# Fitting a helical minibinder to archaeal PilT

The site on the archaeal twitching motility protein PilT poses a mixed chemical problem. It is rich in carboxylates, which are costly to strip of water, yet it also offers exposed backbone and small nonpolar patches. A binder has to meet each with a side chain of suitable charge, shape and reach.

Target sequence: MVMRKMKVVADTNFLLMPFQFKINLDAELRRLFGKYEVYVPSAVLEELENIGATDAKAALKLASRYRVVKCPECMEADECVLWVAKSIGGAVMTNDKVLREWARREGLAVVYMRGKSHLVCDGVQ

Starting binder, 63 residues: NERLRRLRQRIALRIYQYRKRLRRARRRFRESGGSELLEYIVEIIIILIELLIDLIKEIIESQ

Folding the sequences together gives this model.
Amino acid sequence: MVMRKMKVVADTNFLLMPFQFKINLDAELRRLFGKYEVYVPSAVLEELENIGATDAKAALKLASRYRVVKCPECMEADECVLWVAKSIGGAVMTNDKVLREWARREGLAVVYMRGKSHLVCDGVQ
Amino acid sequence: NERLRRLRQRIALRIYQYRKRLRRARRRFRESGGSELLEYIVEIIIILIELLIDLIKEIIESQ
Repeated sequence: MVMRKMKVVADTNFLLMPFQFKINLDAELRRLFGKYEVYVPSAVLEELENIGATDAKAALKLASRYRVVKCPECMEADECVLWVAKSIGGAVMTNDKVLREWARREGLAVVYMRGKSHLVCDGVQ
Repeated sequence: NERLRRLRQRIALRIYQYRKRLRRARRRFRESGGSELLEYIVEIIIILIELLIDLIKEIIESQ
């Protein structure tokens, strides 16, 4: 039996979340998926750099622990999140309702925060 | 001062959200071949109204 790691792709607001709310990201992802790998599109890192707020700087540090995927040059961050998710067969991690709905329309699973305290996944299998 | 620092962070995060909405509206306008110009203009106006409301709330809270 082959155990597969769940691949997840983070958008900007999802990476800001652990510094805005009391949530243990690693514990919640382990609870949902067991083994997982987090991917961060380069356009998301650029967005975090452009925000410049304290939470964005902390999110950049968090993102440095994850796998960075280079985005095509002219691709916007939300497009790149979906593109990476399709490319690697992963779920989209976002708290942005527009991106969540877009990902679901594209057939991608989504991970988002519920109740300011835990994560839920929609669309797996 | 901590209050000023937190205010600057809130403003930075709001600006990020407004920029994201504008980028999405601009993309829809480009992808439509220009047919959604009115919708793009409306989104800009809505964002300006929301910014004005944000400003009013900051003034009220400072009293």

All structures and binding outcomes here come from computational prediction, and none is measured.

The binder lays its first helix along the site. At one end, its Gln9 meets the target's Ala53, Thr54 and Asp55. Further along, its Lys20, Arg23, Arg24 and Arg27 face the target's acidic Glu76, Asp78, Glu79 and Asp96. Each variant is built on the current lead, the best design so far, and compared with it. Mutations always refer to the binder.

## Q9N

Q9N is probably indistinguishable from the current lead in predicted binding. The binder's Gln9 hydrogen bonds to the target's backbone at Thr54 and Asp55, and to the Asp55 side chain. Asn, one methylene shorter, keeps the backbone bonds but loses the side-chain bond, while the binder's Leu13 gains contact with the target's Ala53. These shifts seem to balance, and Gln9 stays.

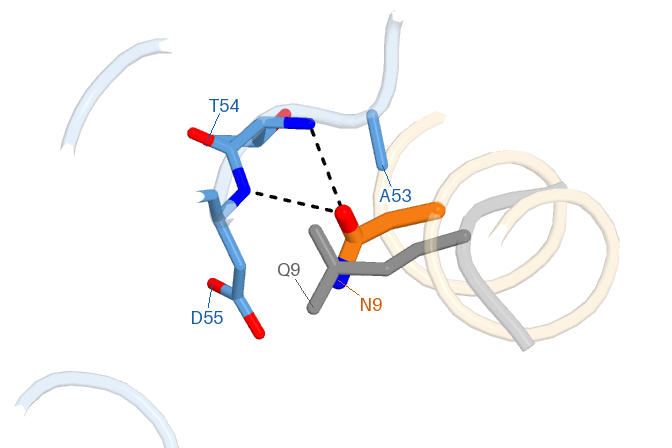
Q9N beside the target's Ala53, Thr54 and Asp55, with the old side chain gray, the new one orange and target residues blue. In every panel, a dashed line is a polar contact in that particular model; the discussion ignores those that don't recur across predictions.

## R23F + R27H

The R23F + R27H variant is predicted to perform worse than the current lead. The binder's Arg23 rests against the target's Glu76, while Arg27 forms salt bridges with the target's Asp78 and Glu79 and leans on its Trp102. The variant cannot be placed reliably. Removing positive charge beside these acids is a plausible cause, though the mutations cannot be judged separately. Both arginines stay.

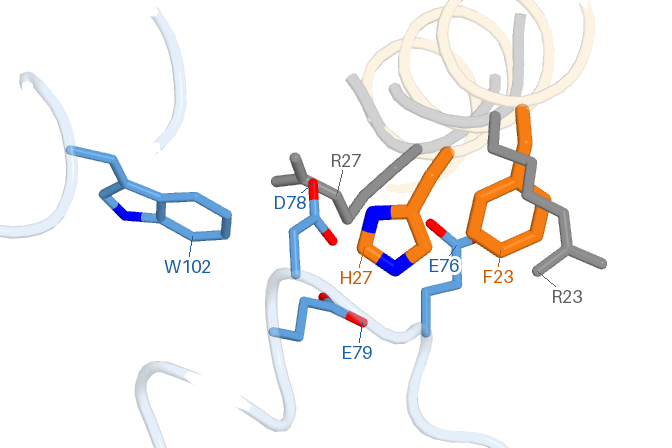
R23F + R27H laid onto the earlier design's pose, near the target's Glu76, Asp78, Glu79 and Trp102.

## R27F

R27F is expected to make the binder bind worse. Phe could in principle stack with the target's Trp102, but it cannot replace Arg27's salt bridges, and no dependable binding mode emerges. This single mutation suggests that a ring is a poor substitute for a long cation here. Arg27 is kept.

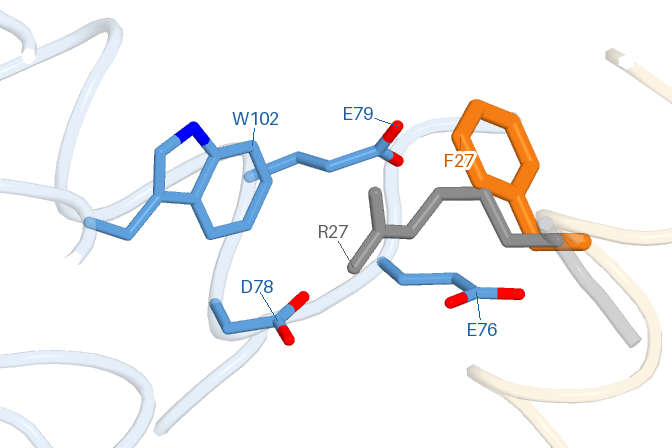
R27F laid onto the earlier design's pose, near the target's Glu76, Asp78, Glu79 and Trp102.

## K20Y

I'd call K20Y a loser for predicted binding. It removes the salt bridge between the binder's Lys20 and the target's Asp96, and the modelled complex becomes uncertain. Lost charge and the bulk of a rigid ring are both possible causes, which this variant cannot tell apart. The lead is unchanged.

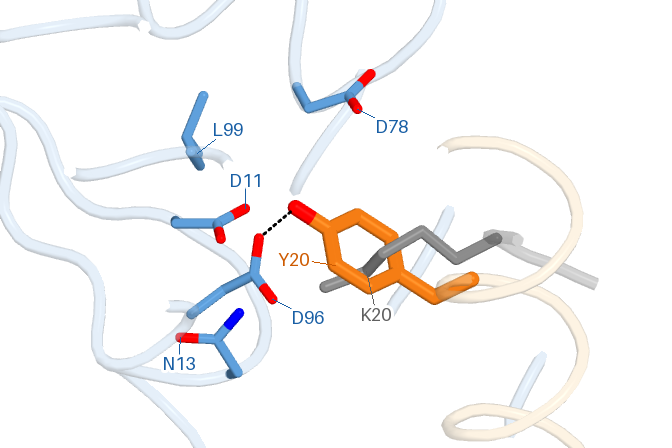
K20Y near the target's Asp11, Asn13, Asp78, Asp96 and Leu99.

## Q9T + R23K

With Q9T + R23K, predicted affinity stays about level with the current lead. The binder's Thr9 still touches the target's Ala53 and Asp55 but makes none of Gln9's hydrogen bonds. Lys23, meanwhile, forms a salt bridge with the target's Glu76, where Arg23 only made contact. A gain may offset a loss, or both may matter little. Neither mutation is carried forward.

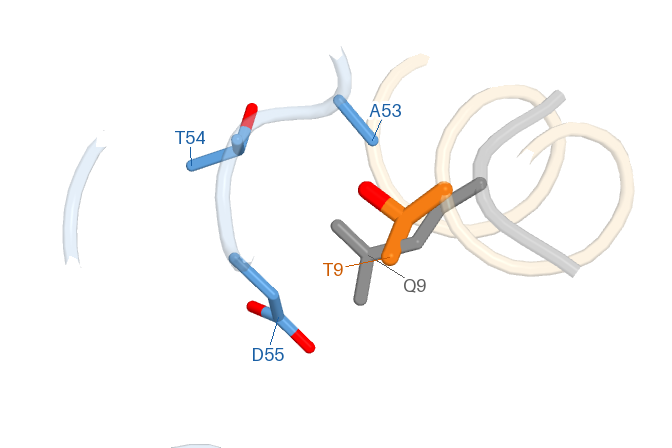
Q9T beside the target's Ala53, Thr54 and Asp55.

## Q9L

Q9L probably binds more loosely than the current lead, according to the prediction. Leu cannot make Gln9's hydrogen bonds, and the variant has no well-defined placement. Since the Thr9 variant held level without those bonds, their loss may be only part of the reason. A larger, wholly nonpolar group may also sit badly against the target's backbone and Asp55. Gln9 remains.

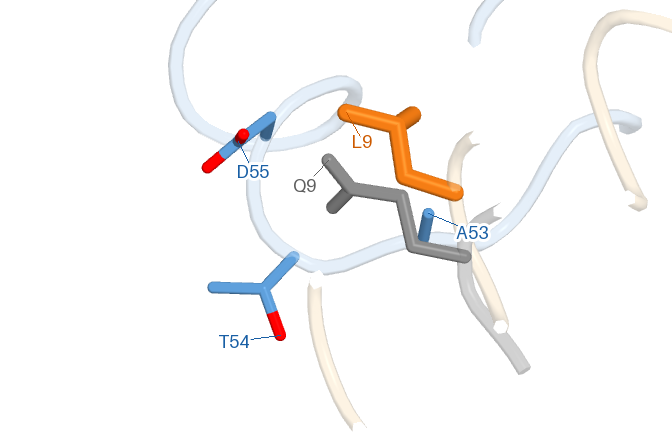
Q9L beside the target's Ala53, Thr54 and Asp55.

## R24H

The R24H variant performs better than the current lead in the model. The binder's Arg24 forms salt bridges with the target's Asp78 and Asp96 and touches its Val98. His gives up the bridges, but hydrogen bonds to Asp96 and nestles against both Asp96 and Val98. Elsewhere, the binder's Lys20 settles against Asp96 and its Leu13 reaches the target's Ala53, while Gln9 shifts from the target's Asp55 toward Thr54.

A compact polar ring may suit this boundary between acidic and nonpolar surface better than a flexible cation. R24H joins the lead.

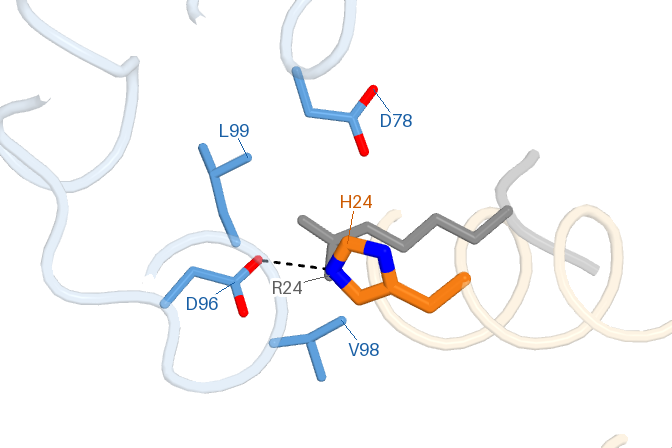
R24H near the target's Asp78, Asp96, Val98 and Leu99.

## Q9Y + H24F

Q9Y + H24F is predicted to make the binder bind far worse. Tyr is much bulkier than the Gln that hydrogen bonds to the target's Thr54 and Asp55, and Phe lacks the ring nitrogens that let His24 bond to the target's Asp96. No credible pose is found. Either mutation could be responsible, and both are discarded.

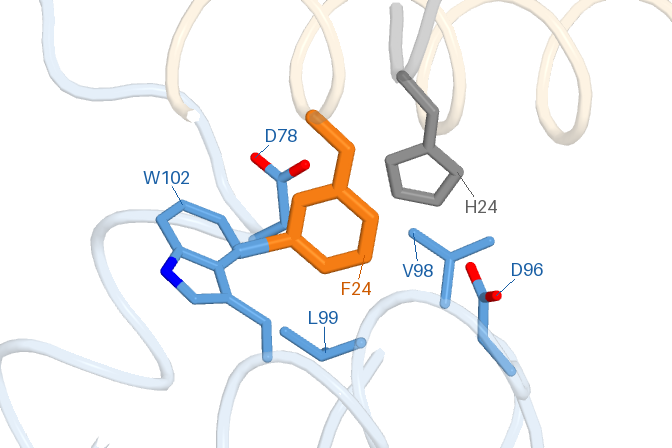
H24F near the target's Asp78, Asp96, Val98, Leu99 and Trp102.

## A12L

I'd call A12L a winner for predicted binding. The binder's Ala12 only grazes the target's Ile51 and Ala53, whereas Leu makes firm contact with Ala53. The longer side chain probably fills a gap and buries nonpolar surface, with no polar contact sacrificed. A12L is carried forward.

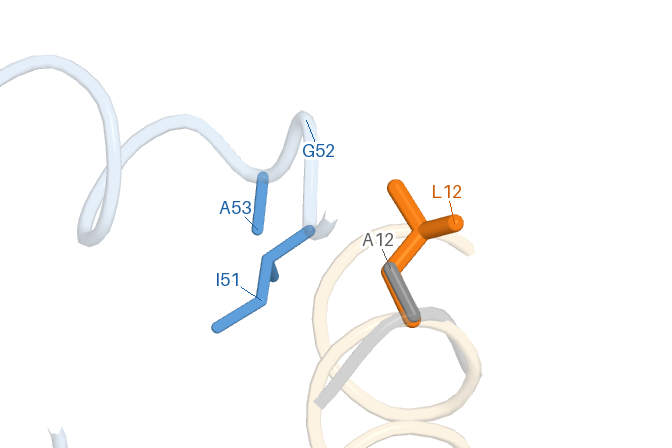
A12L beside the target's Ile51, Gly52 and Ala53.

## Q9N + L13I

Predicted affinity improves over the current lead with Q9N + L13I. In this lead, the binder's Gln9 hydrogen bonds only to the target's Thr54. Asn9 bonds to the backbone of both Thr54 and Asp55, and to the Asp55 side chain. Replacing Leu13 with Ile trades contact with the target's Leu16 for its Gln20 and Asp55, while keeping Ala53. The binder's Arg8 also gains a hydrogen bond to the backbone of the target's Gly52.

Q9N alone was neutral earlier, but in a different lead, so neither mutation can claim the gain. Both are kept.

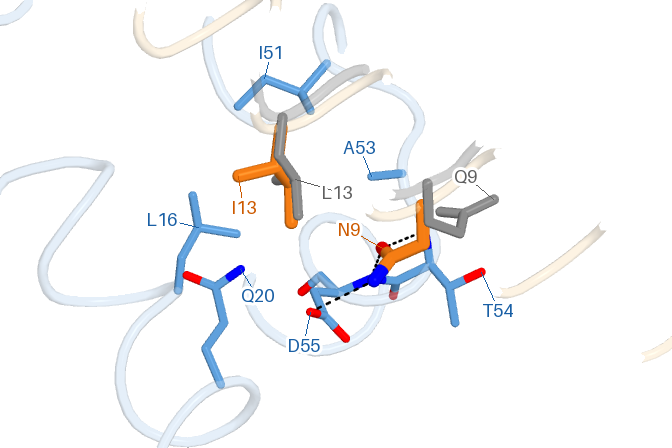
Q9N + L13I near the target's Leu16, Gln20, Ile51, Ala53, Thr54 and Asp55.

## D54E

D54E is probably a looser binder than the current lead, as computed. The binder's position 54 lies on its second helix, where neither Asp nor Glu makes lasting contact with the target. The contacts do not explain this result. Asp54 stays in the binder.

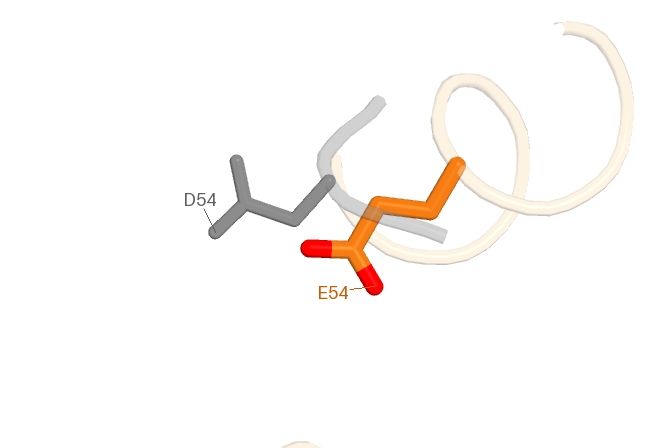
D54E, with no target residue close enough to be drawn.

## K20L + E31R

Against the target, the K20L + E31R variant is predicted to outperform the current lead. The binder's Lys20 has salt bridges with the target's Asp11 and Asp96, and Leu retains only close contact with Asp96. Glu31 has no persistent partner, while Arg31 lands near the target's Arg105, a normally unfavorable pairing. The binder's Tyr16 gains a hydrogen bond and packing with the target's Asn13.

That closer fit may matter, as may a more positive binder facing an acidic site, but the mutations' shares are unknown. Position 20 evidently can do without charge, which points to bulk as the earlier trouble with Tyr. Both mutations join the lead.

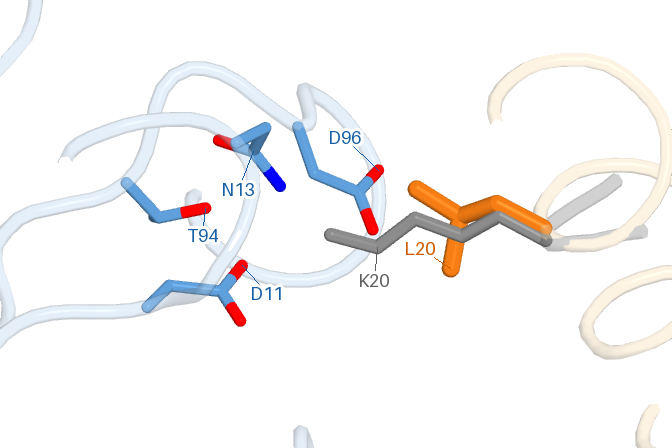
K20L near the target's Asp11, Asn13, Thr94 and Asp96.

## I15R + D54E

I15R + D54E is expected to weaken binding. Neither position engages the target consistently, before or after. Even so, the binder's Arg8 loses its hydrogen bond to the target's Gly52, and its Arg26 loses a salt bridge with the target's Glu76. Any effect is presumably indirect, and the pair is dropped.

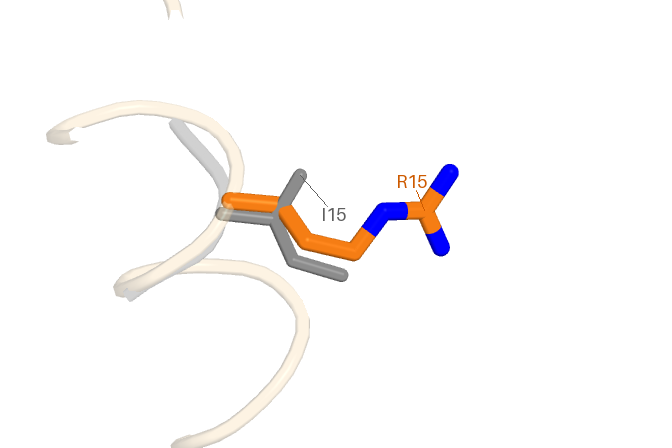
I15R, with no target residue close enough to be drawn.

## N1Q

I'd call N1Q neutral for predicted binding. It swaps one amide for another at the binder's N-terminus, where neither holds on to the target. The lead keeps Asn1.

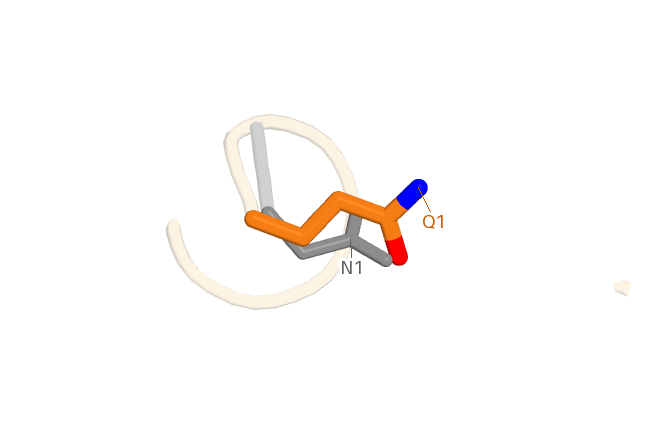
N1Q, with no target residue close enough to be drawn.

## I15R

I15R on its own roughly retains the current lead's predicted affinity. The binder's Arg15, like Ile15, finds no stable partner on the target. Its Arg8 again loses the bond to the target's Gly52, and its Asn9 loses packing with the target's Thr54, at no evident cost. This suggests that D54E was the main liability in I15R + D54E. Ile15 stays.

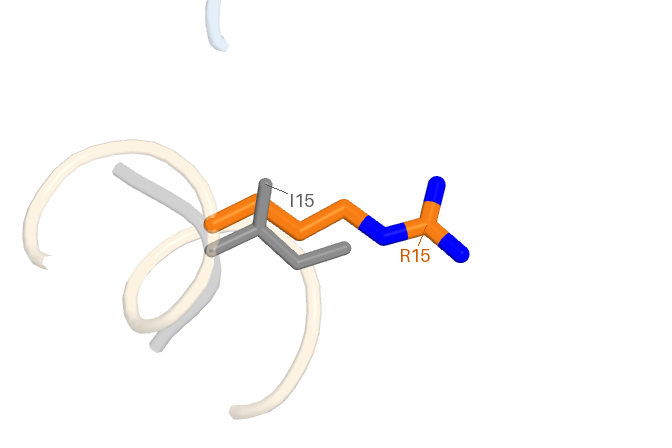
I15R, with no target residue close enough to be drawn.

## Y16L + R23H

Y16L + R23H is predicted to bind far more loosely than the current lead. The binder's Tyr16 sits among the target's Thr12, Asn13, Leu16, Glu47 and Ile51, and hydrogen bonds to Asn13. Its Arg23 by now forms salt bridges with the target's Glu47, Glu76 and Asp78. Leu lacks Tyr's ring and hydroxyl, and His is shorter than Arg and mostly neutral. The variant yields no trustworthy complex, with the blame impossible to divide, and is set aside.

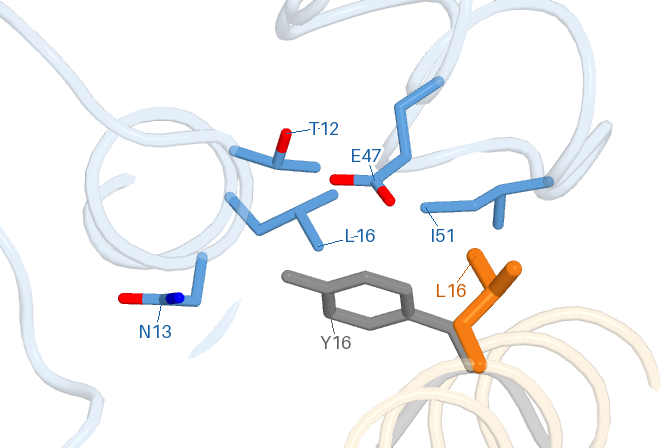
Y16L laid onto the earlier design's pose, near the target's Thr12, Asn13, Leu16, Glu47 and Ile51.

## L20Y + R27L

The L20Y + R27L variant performs far worse than the current lead in the prediction, and its position on the target is unresolved. Tyr puts a ring where the binder's Leu20 meets the target's Asp96. Leu27 cannot reproduce Arg27's salt bridge with the target's Asp78. Both changes echo earlier losses, K20Y and R27F, so both may contribute. Neither is kept.

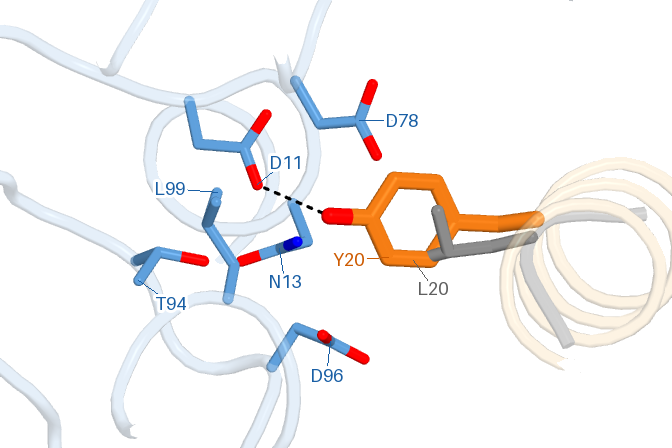
L20Y near the target's Asp11, Asn13, Asp78, Thr94, Asp96 and Leu99.

## The final design

The best design carries Q9N + A12L + L13I + K20L + R24H + E31R. It is predicted to bind far better than the starting binder, with a confidently modelled interface.

Final sequence: NERLRRLRNRILIRIYQYRLRLRHARRRFRRSGGSELLEYIVEIIIILIELLIDLIKEIIESQ

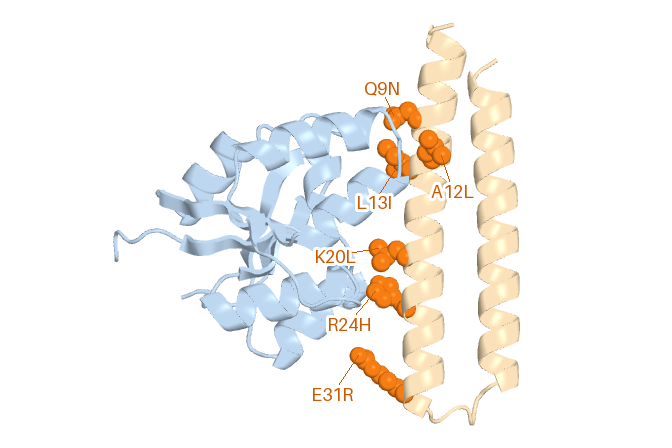
The whole final complex, with the target pale blue, the binder pale orange and side chains that differ from the start as orange spheres.

## What this target wants

The predictions favor a helix with a different chemistry for each stretch of the site. Against the target's Gly52 to Asp55, they favor a small polar residue such as Asn at binder position 9, with aliphatic Leu12 and Ile13 covering the target's Ala53. In the middle, the binder's Tyr16 supplies broad packing and hydrogen bonding to the target's Asn13, though it was never changed alone.

Beside the target's Asp96, the predictions favor fit over charge: His at binder position 24, with Leu accepted at 20. Long cations belong at binder positions 23 and 27, supported by Arg26, facing the acids around the target's Glu76 and Asp78. The binder's Arg31 arrived alongside Leu20, and its own value is unknown.

The changes to avoid in the binder are Leu at 9, Tyr at 20, an uncharged residue at 27 and, for unexplained reasons, Glu at 54. Tyr9, Leu16, Phe24 and Phe or His at 23 are also suspect, although each was tried only in combination.